Biochemist: The target is an Alba-like domain protein from green plants: MSGGDMAAQAGGDAQQQQQQAVGGNRIQVSSSKKPLFFYVNLAKKYMQQHGDVELSALGLAISTVVTIAEILKNNGLAVEKKIRTSTVEIIDETKARPIQKAKIEIVLGKTDKFEELMAANVGDANAGDGEEQT

The starting minibinder is: SEEEEEEAIEDLKILGKNRPSKKALFAILEALFAEGLKSKRIRKELKKIAKKNPKFKKDFEEELKKLSQ

Structure prediction before any mutation:
């Protein structure tokens, strides 16, 4: 119902519950920080824990988010529930003009085979230091 | 930067092997267009992906031409 924070702080029915929901299933991908399969594994972990995972990125990191999503869909682990592209303006007080950045948001859900396929990788645990906030 | 470009190129190579959907490809084009796509290397990788996806190759290559004007 409250969904915590489905839309960037739009609904705070119970503000204390909002912290848990905001960090629960969202991955914000940045370029040049982590290898691709770090995010692939983190997305698998979030789908296992929460059912769905939301991926987002700005700029060139969008290629990473799309690639993560396509890998998971092609492996049979995920279905694409939503894909949204937009252009956002970043207003920086130190700059005369706003900077336009491309943004993507993808929501992936589990397939019928998700649990079977995850079980096939028994013992294949990679300790990811996942970033769970926005 | 060159590091960001190298990462994007590696991602696109992986994406091409995974037979991306039309939605995914056009999302990347739209996003990279907003970034003022100037990299010949990134455009080259996108052309390779378009050749592997004949269903929308013509539309995809038309969008690539718009980005290179």
């Amino acid at each position: 119902m409250s969904g915590g924070d489905m839309a960037a702080q739009a609904g705070g029915d119970a503000q204390q519950q909002q912290q848990q929901a905001v960090g629960g299933n969202r991955i914000q991908v940045s370029s040049s920080k982590k290898p691709l399969f770090f995010y692939v594994n983190l997305a698998k972990k979030y789908m296992q824990q929460h059912g769905d995972v939301e991926l987002s990125a700005l700029g060139l990191a969008i290629s990473t988010v799309v690639t993560i999503a396509e890998i998971l869909k092609n492996n049979g682990l995920a279905v694409e529930k939503k894909i949204r592209t937009s252009t956002v303006e970043i207003i920086d007080e130190t700059k005369a003009r706003p900077i336009q950045k491309a943004k993507i948001e993808i929501v992936l859900g589990k397939t019928d085979k998700f649990e079977e396929l995850m079980a096939a990788n028994v013992g294949d645990a990679n300790a990811g230091d996942g970033e769970e906030q926005t | 930067s060159e590091e960001e470009e190298e990462e994007a190129i590696e991602d696109l190579k992986i994406l091409g092997k995974n037979r991306p959907s039309k939605k995914a490809l056009f999302a990347i084009l739209e996003a990279l267009f907003a970034e003022g796509l100037k990299s010949k290397r990134i455009r080259k990788e996108l052309k390779k992906i378009a050749k592997k996806n004949p269903k929308f190759k013509k539309d995809f290559e038309e969008e690539l031409k718009k980005l290179s004007q």

Where do they meet?

Structural biologist: The binder's first two helices and their connecting loop cover the target helix bearing S63, T67 and E70, and reach strand residues I83 and A102. All structures and binding effects here are computed, not measured. Each variant is compared with the reference, the best design so far.

Biochemist: Does E7L/D11E/K23E make the binder less effective?

Structural biologist: Yes, far less, by prediction, and no reliable complex emerges. Binder D11 originally hydrogen-bonds to target S63 and T64, and K23 lies against target I83, but no single replacement can be blamed.

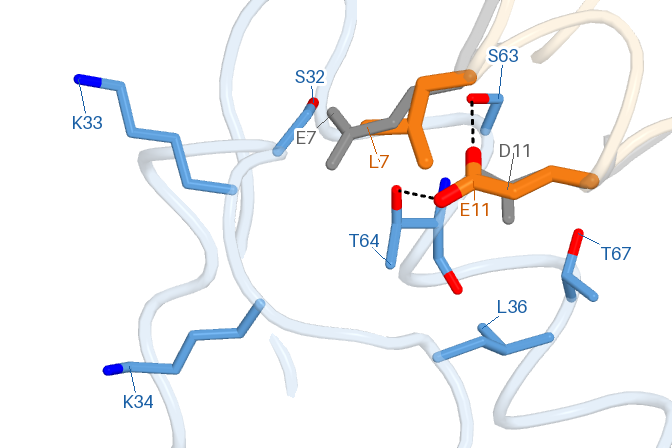
D11E and E7L near target K33, S63 and T64, with old side chains gray, new ones orange and target residues blue. Dashes in these pictures mark polar contacts in a single prediction; the description keeps to bonds found in a majority of the models.

Biochemist: Is binding lost with A27L?

Structural biologist: No, the prediction is a gain, making this the reference. Alanine hardly reaches target I83, while leucine rests against it. Added hydrophobic contact probably outweighs the contacts lost elsewhere.

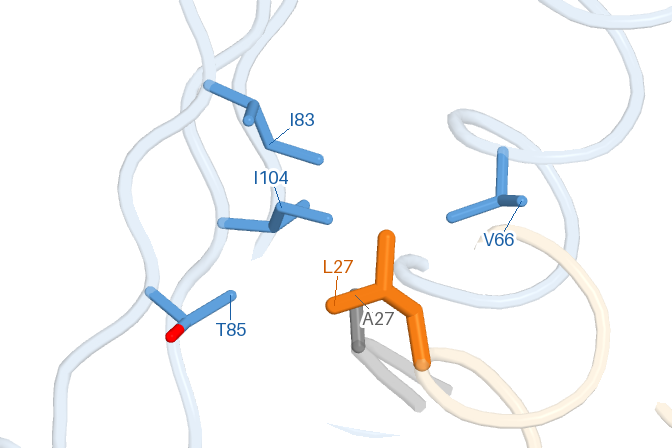
A27L beside target V66, I83 and I104.

Biochemist: Can E7D/L15T/R19F out-bind the reference?

Structural biologist: No, it is predicted to fall far short. Binder position 15 trades packing against target T67 and E70 for a hydrogen bond to T67, and the loop loses R19's backbone bond to target N74. Either might matter; position 7 is peripheral throughout.

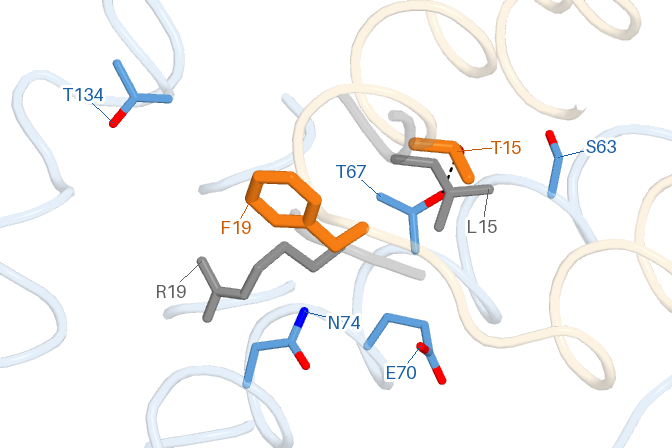
L15T and R19F near target T67, E70 and N74.

Biochemist: Should E30D/A31G/E35D go into affinity maturation?

Structural biologist: Yes, it boosts predicted binding and becomes the reference. In helix 2, D35 keeps the salt bridge to target K101, G31 gives up packing on target I62, and D30 makes no lasting contact. Binder L32 and D35 now meet target L60, so smaller side chains may let the helix settle differently.

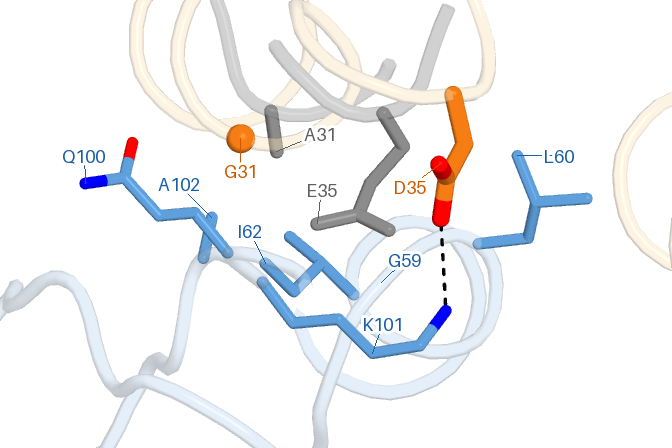
E35D and A31G near target L60, I62 and K101.

Biochemist: What is your best estimate for D11N/I14Y/A34M?

Structural biologist: It strengthens binding, by this estimate, and is the new reference. Binder N11 hydrogen-bonds to target S63 and T64, where aspartate had come to bond only T64. Y14 keeps target T67 and exchanges L36 for I71. M34 stretches across target T87, Q100 and K101, largely beyond alanine's reach. Any of these could contribute.

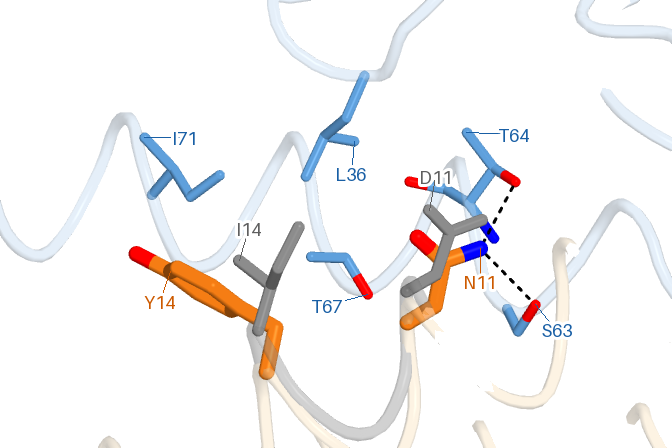
D11N and I14Y near target S63, T64, T67 and I71.

Biochemist: Does L32G make the binder less effective?

Structural biologist: Yes, far less in the model. Glycine removes the side chain covering target L60, and binder M34 slips off target T87 and Q100. Binder F33 reaches L60 instead, apparently without compensating. Glycine may also loosen helix 2.

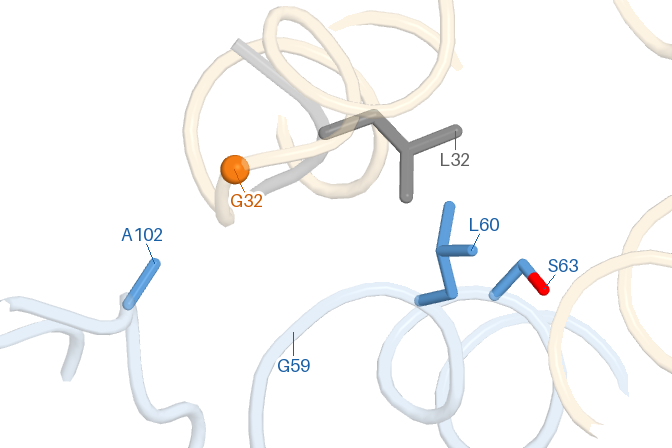
L32G near target L60 and A102.

Biochemist: Is binding lost with K23Y?

Structural biologist: Yes, predicted binding declines. Both side chains contact target I83, but only lysine forms a salt bridge with target E80, suggesting that the charge matters.

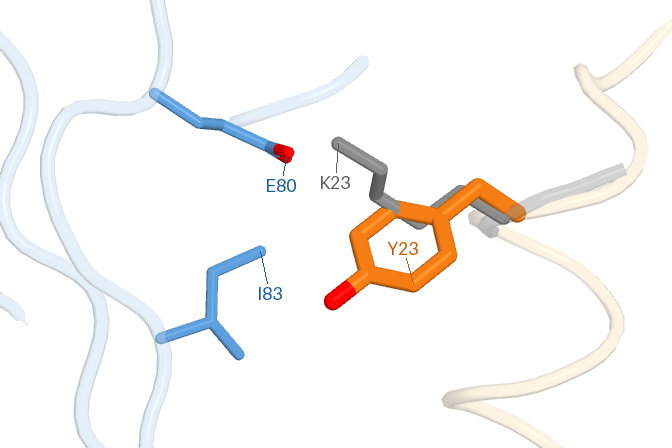
K23Y beside target E80 and I83.

Biochemist: Can A8V/S21K/I28V beat the reference?

Structural biologist: No, it falls short in the prediction. Binder S21 hydrogen-bonds to target E70; lysine loses that bonding and brings positive charge near target K73. V28 retains target S63 and V66, while V8 gains target L60 as binder L32 loses it. The loop replacement is plausibly costly, but is not isolated.

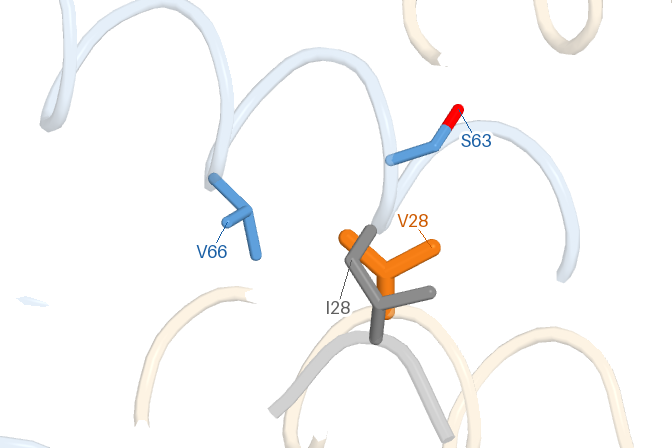
I28V beside target S63 and V66.

Biochemist: Should A8S/N18Q/L32Y go into maturation?

Structural biologist: No, it seems to undermine predicted binding badly. Binder S8 and Y32 hydrogen-bond to target L60's backbone, Y32 also bonds to target S63, and Q18 reaches target I71 and N74. However, binder N11 loses S63 and Y14 loses T67, so the new contacts may displace more useful ones.

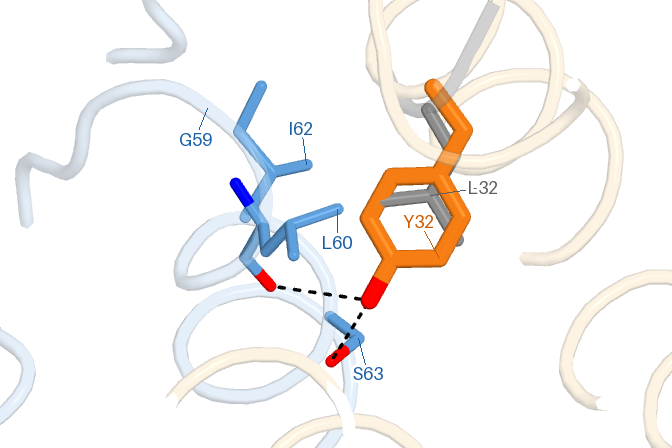
L32Y near target L60 and S63.

Biochemist: How would you estimate E4L/M34Q/D35E?

Structural biologist: Much weaker binding, by this estimate. Binder L4 adds target A61 and E35 keeps the bridge to target K101, but Q34 only grazes target Q100. Losing methionine's broad nonpolar contact is a likely contributor.

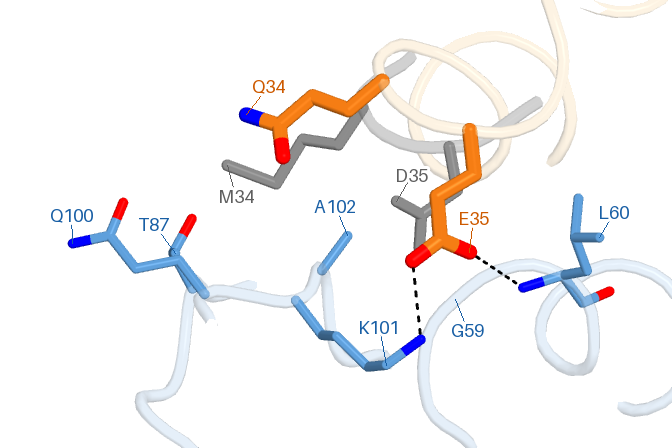
D35E and M34Q near target T87, Q100 and K101.

Biochemist: Does A8G/L27E/L32S make the binder less effective?

Structural biologist: Yes, far less by prediction, with no trustworthy binding arrangement. The reference's L27 sits among target V66, I83 and I104, and its L32 covers target L60. Charged or polar side chains presumably suit those hydrophobic surfaces poorly.

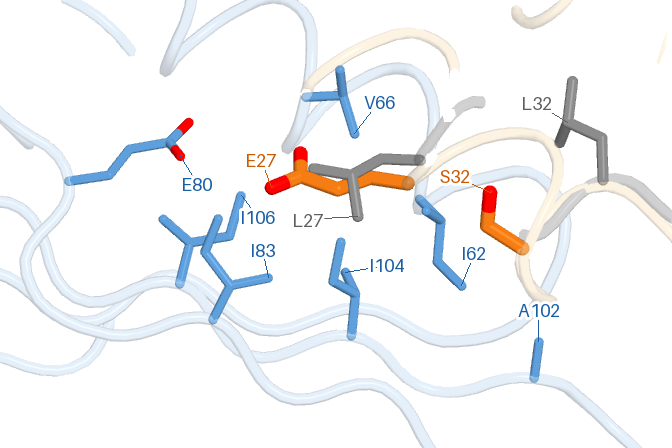
L27E and L32S near target I62, V66, I83 and I104.

Biochemist: Is binding lost with E3Y/E4I/M34L?

Structural biologist: No, predicted binding is about the same, so the reference stays. Binder Y3 gains target K33 and I4 adds A61. L34 keeps target Q100 and K101, exchanging T87 for A102, so another sizeable hydrophobic residue seems tolerable there.

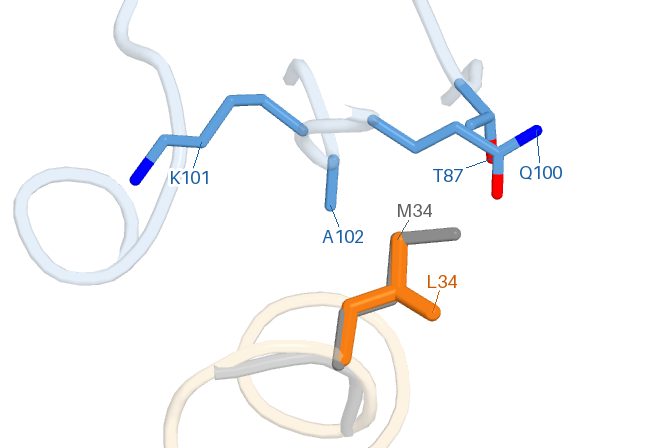
M34L near target Q100, K101 and A102.

Biochemist: Can S21P/K23E/K66R out-bind the reference?

Structural biologist: No, the model puts it far behind. Proline touches target E70 but lacks serine's hydroxyl and backbone NH for bonding to it. Binder E23 loses target I83 and E80, whose charge may now repel it. Binder position 66 stays off the interface.

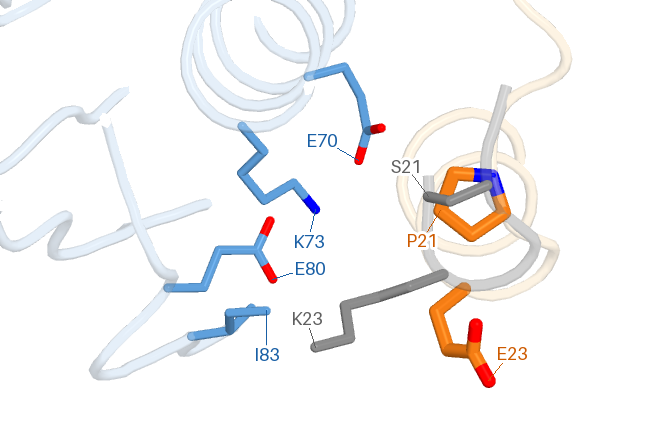
S21P and K23E near target E70, E80 and I83.

Biochemist: Should L15M/L27M/L32M go into maturation?

Structural biologist: No, predicted binding drops sharply. Binder M15 retains target T67 and E70, but M27 loses target I104 and M32 shifts from target L60 to S63. Leucine's branched shape may matter at one or more positions, beyond hydrophobicity alone.

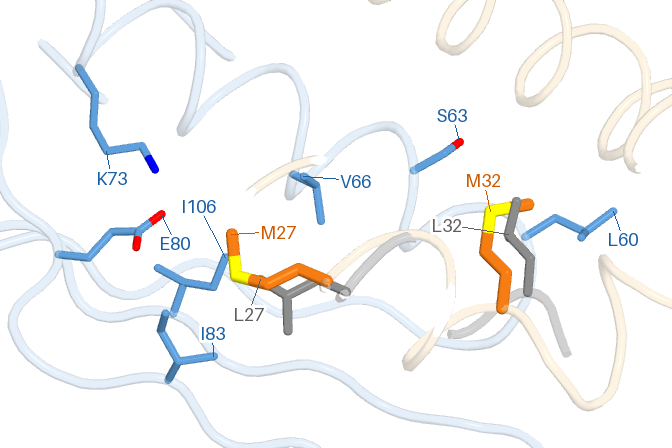
L27M and L32M near target L60, S63, V66 and I83.

Biochemist: What do you estimate for E4N/Y14M/A24R?

Structural biologist: A large weakening, with no dependable complex predicted. In the reference, E4 touches target S31 and L60, Y14 covers T67 and I71, and A24 sits against E70. Arginine might crowd that spot despite its complementary charge, but the cause is unresolved.

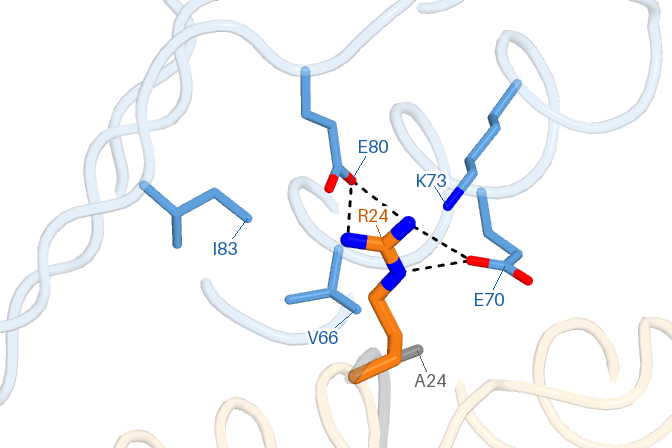
A24R near target V66, E70 and K73.

Biochemist: Does L15W make the binder less effective?

Structural biologist: Yes, far less by prediction; this replacement alone leaves the docking uncertain. Leucine fits against target T67 and E70, where tryptophan is probably too bulky.

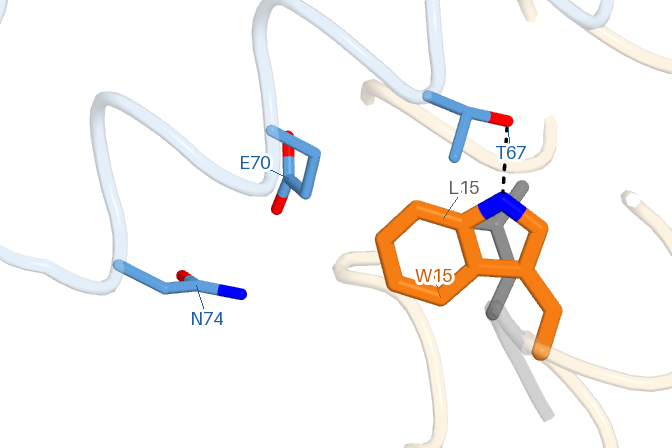
L15W near target T67, E70 and N74.

Biochemist: Which design is best overall?

Structural biologist: The one carrying D11N/I14Y/A27L/E30D/A31G/A34M/E35D, with a confidently modelled interface and far better predicted binding than the start: SEEEEEEAIENLKYLGKNRPSKKALFLILDGLFMDGLKSKRIRKELKKIAKKNPKFKKDFEEELKKLSQ

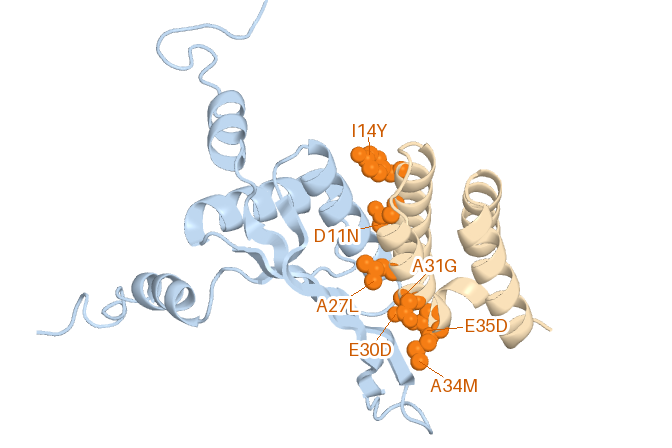
The final complex, with the target pale blue, the binder pale orange and side chains differing from the start as orange spheres.

Biochemist: What does this target want from a binder?

Structural biologist: The predictions favor well-fitted leucines: binder L27 against target V66, I83 and I104, L32 on L60, and L15 on T67 and E70. They also favor positive charge at binder position 23, facing target E80. These positions have the clearest support, from single replacements.

Grouped replacements suggest binder N11 for bonding to target S63 and T64, Y14 over T67 and I71, and S21 for E70. They also suggest methionine or leucine at binder position 34, near target Q100, and an acidic residue at 35 for K101.

The predictions argue against bulk at binder position 15, removing the positive charge at 23, polar or tiny residues in place of the leucines, and extra hydrogen bonds that displace existing contacts.